The starting design was a 124-residue nanobody directed against an HTH domain-containing protein from a Candidatus Aenigmatarchaeota archaeon.

Target sequence: MKNNFRERILELLKSRPDGLTILDISIQLRANRNTITKYIYELSGAGVINQRRIGVAKLCSLSKYARRDK

Starting nanobody: QVQLQESGGGLVQAGGSLRLSCAASGRTSSIKMIGWFRQAPGKEREFVATVVWSVDITVYADFVKGRFTLSRDNAKNMVYLQMNSLKPEDTAVYYCGAQTSWTNKPIPANYDYWGQGTQVTVSS

Residues are numbered sequentially along each chain, without an antibody numbering scheme. All structures and changes in binding were computed, and none was checked by experiment.

The nanobody's CDR2 lay against a target helix, with Val52, Val55 and Ile57 meeting at the target's Leu10. From CDR3, Trp102 rested on the target's Arg6 and Leu43, while framework Tyr60 formed backbone hydrogen bonds with Lys64 and Ala66 in a target loop. This design was the initial baseline.

## Variant 1

D56W+P106V changed CDR2 Asp56, which grazed the target's Lys14, and CDR3 Pro106, which brushed its Ala46 and Ala66. Predicted affinity fell, and the pair was discarded. The variant could not be placed reliably on the target, leaving the cause unclear.

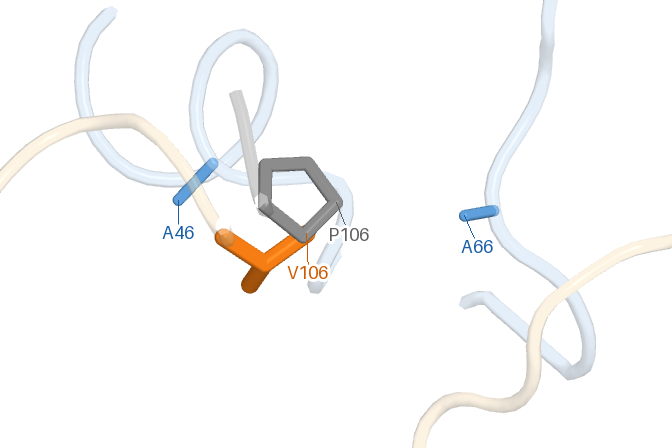
P106V is shown beside target Ala46 and Ala66, with the old side chain gray, the new one orange and target residues blue. Each close-up shows one of several predicted models, with close polar atoms joined by dashes; only those that persist from model to model count as bonds in the text.

## Variant 2

K105R+P106N altered two CDR3 residues with only glancing contacts: Lys105 with the target's Gly45, Ala46 and Asp69, and Pro106 with its Ala46 and Ala66. Predicted affinity rose sharply, making this the baseline. Arg105 paired its backbone with that of target Ala46, packed on Gly47 and hydrogen-bonded to its backbone; Asn106 bonded to the backbone of target Lys70. Removing the rigid proline may have let CDR3 settle, although neither mutation was tested alone.

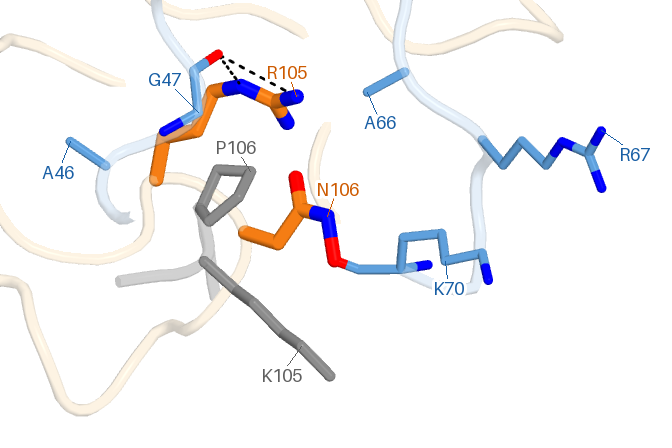
K105R+P106N is shown near target Ala46, Gly47 and Lys70, with the old binder superimposed on the new pose.

## Variant 3

W102L+T103I replaced Trp102, now lying across the target's Arg6, Leu10, Glu42 and Leu43, and Thr103, which skimmed its Gly45 and Ala46. The pair was computed to be strongly unfavorable and was dropped. No dependable pose emerged. Leucine is hydrophobic but may be too small to span the surface that the indole ring covered.

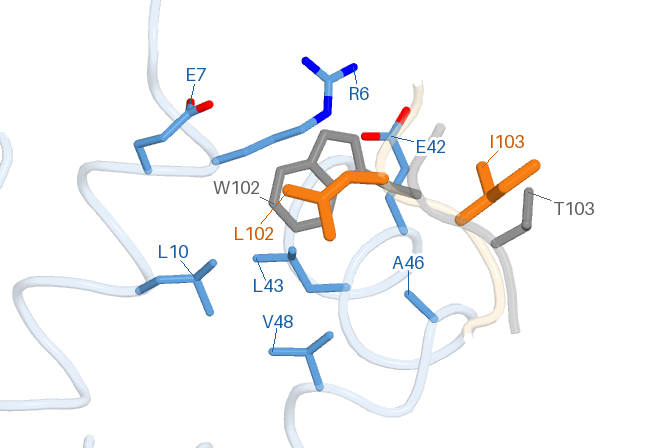
W102L+T103I is shown with target Arg6, Leu10, Glu42, Leu43 and Ala46.

## Variant 4

S54D+V55L+T103V centered on Val55, which packed against the target's Glu7, Leu10 and Glu11 and bonded through its backbone to Lys14. Ser54 and Thr103 made only light contact. The variant came out behind in the prediction and was set aside. Leu55 kept only the Leu10 packing, Asp54 sat near the like-charged Glu7, and Val103 remained peripheral. Compact valine may fit this helix better than leucine.

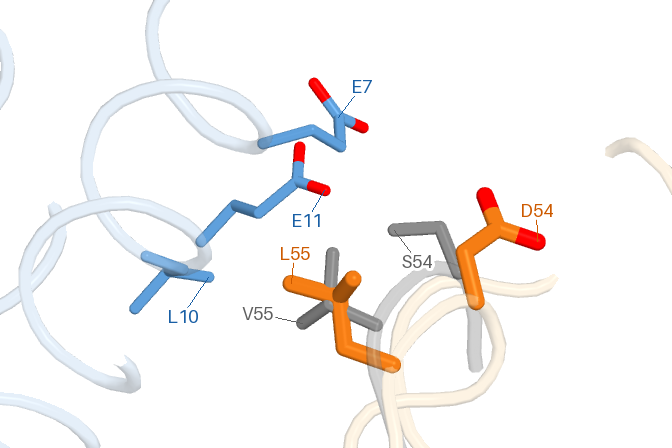
V55L and S54D are shown against target Glu7, Leu10 and Glu11.

## Variant 5

I57Q+W102D+N106S changed Ile57, which packed on the target's Leu10, Lys14 and Leu62, along with the broadly packed Trp102 and the hydrogen-bonding Asn106. By the model, this variant was far less likely to bind, so the baseline stood. Its pose was uncertain, but two hydrophobic side chains had become polar, plausibly leaving the target's leucines poorly covered.

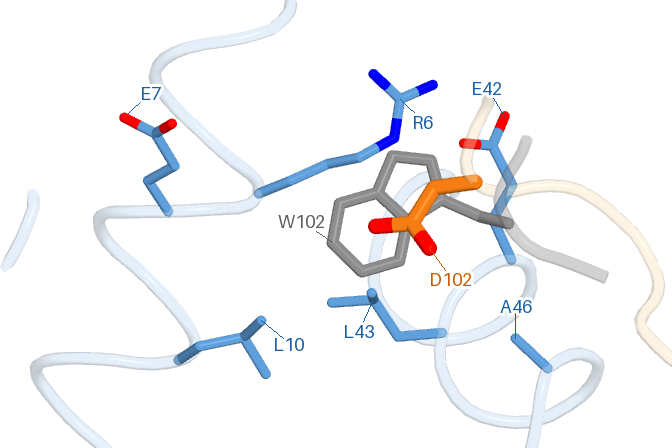
W102D is shown among target Arg6, Leu10, Glu42 and Leu43.

## Variant 6

I57K+T103G altered Ile57, again on the target's Leu10, Lys14 and Leu62, and the lightly touching Thr103. It was predicted to impair binding severely and was not kept. Lys57 packed on target Leu10 and Val48, while the binder's Val55 lost target Glu7 and Glu11; Gly103 stayed marginal. A charged side chain among hydrophobic neighbors probably disturbed CDR2.

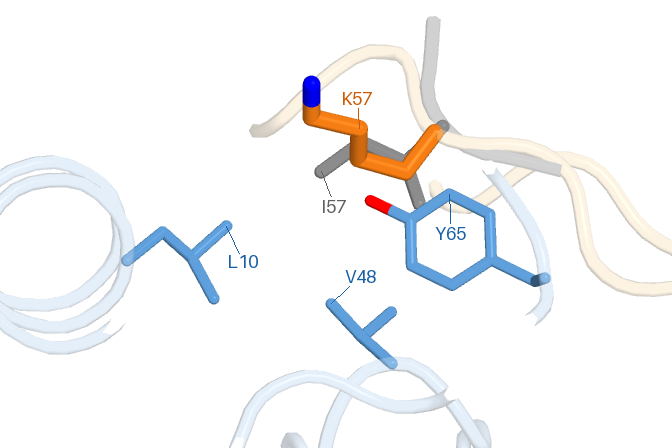
I57K is shown near target Leu10, Val48 and Tyr65, with the old binder overlaid on the new pose.

## Variant 7

D56F+I57F+N106F put phenylalanine in place of Asp56 near target Lys14, Ile57 on the target's leucines, and Asn106 at target Lys70. Predicted affinity fell steeply, and the baseline was retained. Phe56 still only grazed Lys14, Phe57 left Leu10 for target Leu62, Ser63 and Lys64, and Phe106 packed on target Ala66 and Arg67. The binder's Tyr60 lost its backbone bond to Lys64, suggesting that the added bulk shifted the interface.

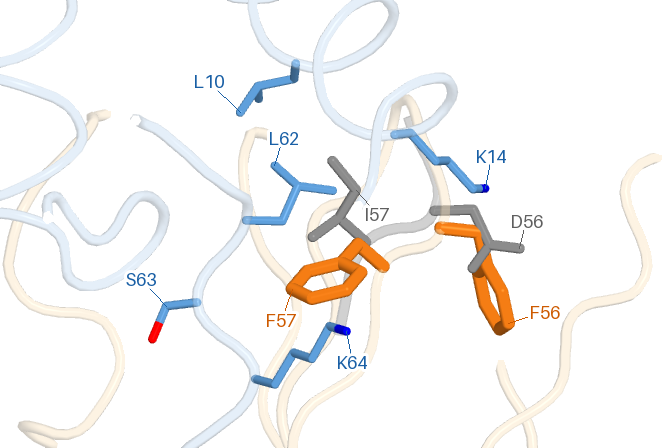
I57F and D56F are shown with target Leu10, Lys14, Leu62, Ser63 and Lys64.

## Variant 8

S54R+V59T+T103W changed Val59, which packed on the target's Ser63 and Tyr65, and the peripheral Ser54 and Thr103. The combination was computed to be unfavorable and was dropped. Thr59 hydrogen-bonded to the Ser63 backbone but lost Tyr65, while Arg54 and Trp103 made little contact. The new bond may not have repaid the lost hydrophobic packing.

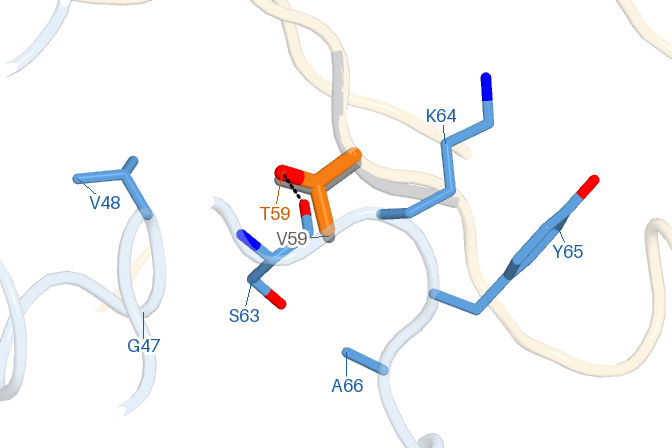
V59T is shown beside target Ser63, Lys64 and Tyr65.

## Variant 9

M33L+T103K+R105K altered CDR1 Met33, which brushed the target's Ala46 and Val48; Thr103, near its Gly45 and Ala46; and Arg105, bonded to its Ala46 and Gly47. The variant came out ahead in the prediction and became the baseline. Lys105 kept the Ala46 backbone bond and Gly47 packing but lost the hydrogen bond to Gly47. Leu33 and Lys103 hardly touched the target, so the contacts did not explain the gain.

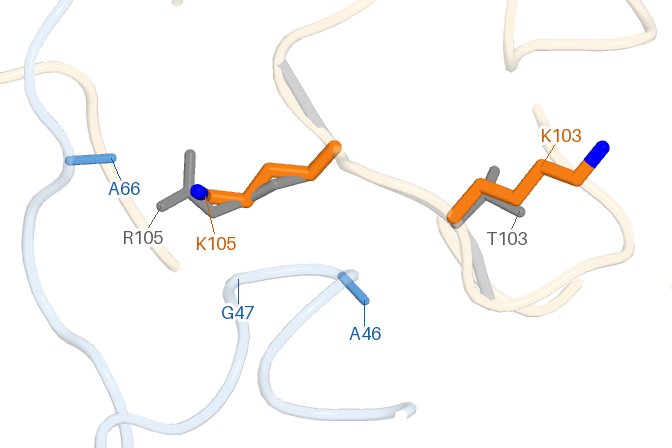
R105K and T103K are shown near target Ala46, Gly47 and Ala66.

## Variant 10

S54K+T58D+W102Q replaced Ser54, near target Glu7; Thr58, near target Ser63 and Lys64; and Trp102, spanning the target's two helices. Predicted affinity fell markedly, and the variant was discarded. No trustworthy pose was found. Loss of the aromatic ring was the likeliest cause, since the other two residues had made little contact.

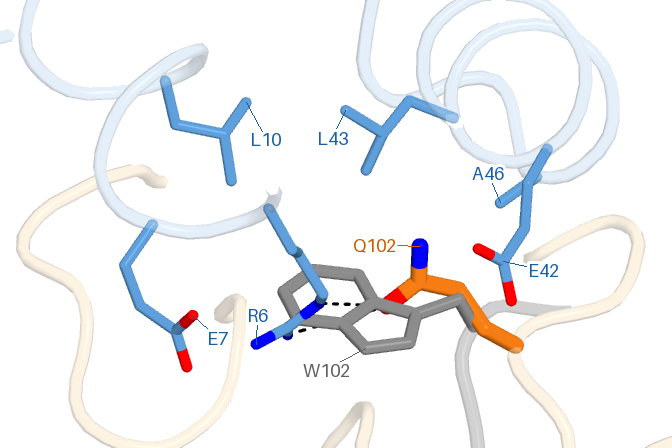
W102Q is shown with target Arg6, Leu10, Glu42 and Leu43.

## Variant 11

I57F+K103W changed Ile57, now packed on the target's Leu10 and Leu62, and Lys103, which skimmed its Gly45 and Ala46. The pair came out far behind in the prediction and was not kept. Phe57 retained both leucines and added target Val48, while Trp103 only brushed Ala46. The contacts offered no clear explanation: more packing did not mean better predicted binding.

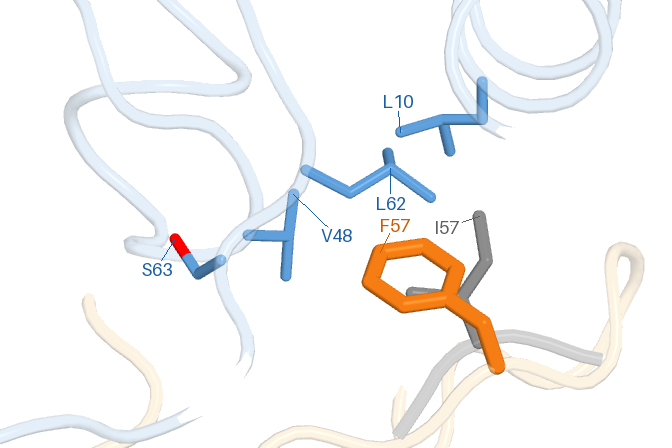
I57F is shown against target Leu10, Val48 and Leu62.

## Variant 12

V55S+K103W replaced Val55, seated on the target's Glu7, Leu10 and Glu11, and the peripheral Lys103. It was predicted to impair binding greatly, leaving the baseline in place. Ser55 made a backbone bond to target Lys14 but lost the packing, and the binder's Glu46 and Phe63 lost hold of target Arg68. Serine was probably too small and polar, though Trp103, shared with variant 11, may have contributed.

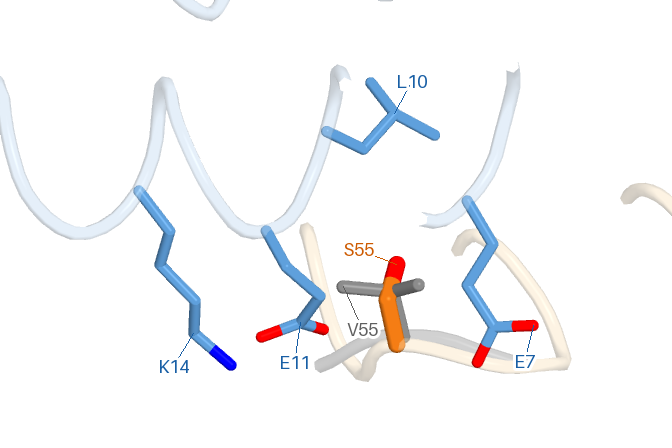
V55S is shown beside target Glu7, Leu10, Glu11 and Lys14.

## Variant 13

S54Q+K103Y+N106A changed three lightly engaged residues, including Asn106, which by now only grazed the target's Ala66 and Arg67. Predicted affinity was essentially unchanged, and the baseline stayed. All three replacements remained marginal, while the binder's Lys105 gained a hydrogen bond to the backbone of target Lys70. Asparagine at 106 thus appeared dispensable.

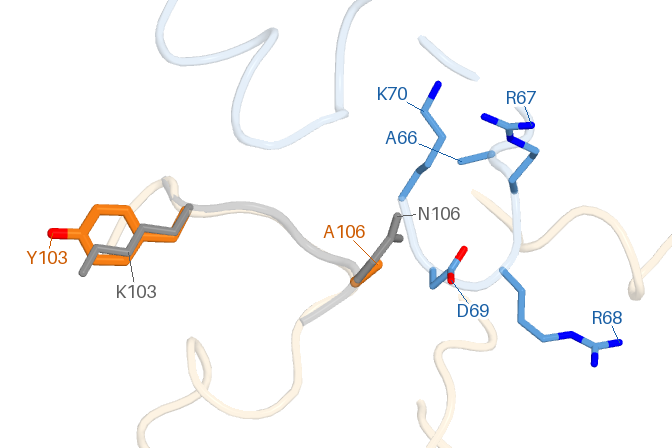
N106A and K103Y are shown with the target segment from Ala66 to Lys70.

## Variant 14

L33F+S54E+T58I replaced residues that brushed the target's Val48, Glu7, and Ser63 and Lys64, respectively. The combination was computed to be about neutral and was not adopted. Phe33 packed on Val48, but the binder's Val52 lost target Leu10, perhaps offsetting this. Glu54 and Ile58 stayed peripheral, suggesting that negative charge at 54 did not by itself explain variant 4.

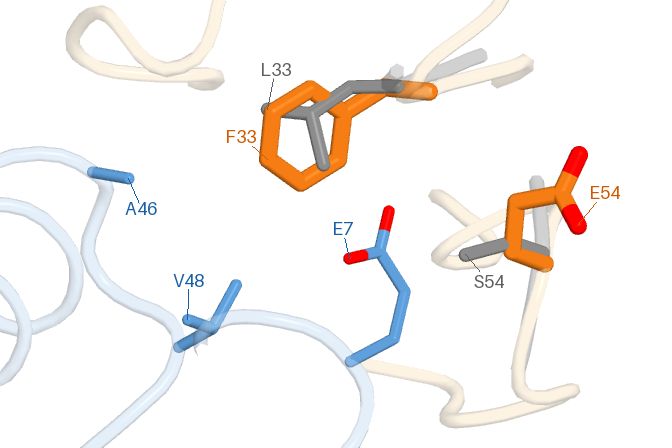
S54E and L33F are shown with target Glu7, Ala46 and Val48.

## Variant 15

S54T+V55W+I57P altered the peripheral Ser54 together with Val55 and Ile57, both packed on the target's Leu10. The model made this variant much less likely to bind, and it was dropped. Thr54 stayed marginal, Trp55 lost target Glu7, and both Pro57 and the binder's Trp102 were out of contact with Leu10. A bulky ring and a rigid proline probably disrupted the cluster around that leucine.

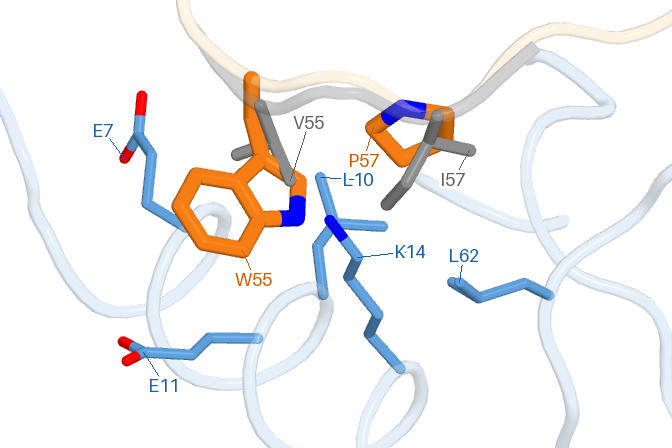
V55W and I57P are shown near target Glu7, Leu10, Glu11 and Leu62.

## Variant 16

S54K+W102D+K105L changed Ser54 near target Glu7, Trp102 across both target helices, and Lys105 on target Ala46 and Gly47. Predicted affinity fell heavily, and the baseline held. As in every variant lacking Trp102, the pose was unreliable, pointing to the loss of that ring.

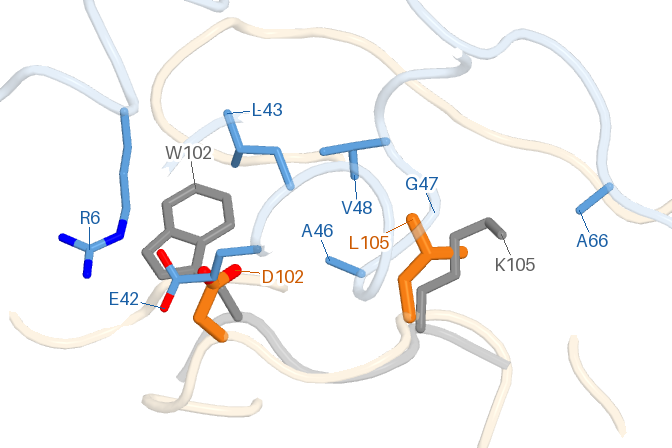
W102D and K105L are shown near target Arg6, Leu43, Ala46 and Gly47, with the variant superimposed on the earlier design's pose.

## The resulting design

Variant 9 was the best overall, with a confidently modelled interface and predicted binding far above the start. Its net changes were M33L+T103K+P106N, since position 105 had returned to lysine.

Final nanobody: QVQLQESGGGLVQAGGSLRLSCAASGRTSSIKLIGWFRQAPGKEREFVATVVWSVDITVYADFVKGRFTLSRDNAKNMVYLQMNSLKPEDTAVYYCGAQTSWKNKNIPANYDYWGQGTQVTVSS

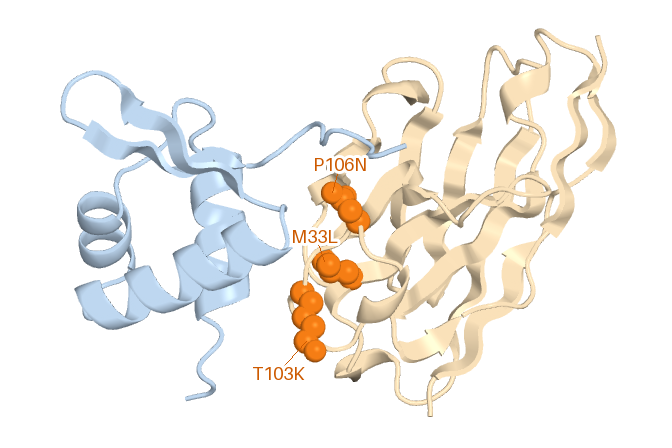
The final complex is shown with the target pale blue, the binder pale orange and side chains differing from the start as orange spheres.

For this target, the predictions favored hydrophobic side chains fitted around its Leu10: a broad tryptophan at binder position 102, and compact, branched valine at 55 and isoleucine at 57. They also favored retaining the binder's Val59 and Tyr60 against target Tyr65, and lysine or arginine at 105, with its backbone bonded to target Ala46. In the final model, the binder's Glu46 added a salt bridge to target Arg68. Binder positions 33, 54, 58 and 106 tolerated some variety, although both improved designs lacked Pro106.

The predictions argued against replacing Trp102 with smaller residues, against polar, aromatic or proline substitutions at 55 and 57, and against tryptophan at 103. Because mutations always came in groups, these preferences remain inferences from recurring patterns.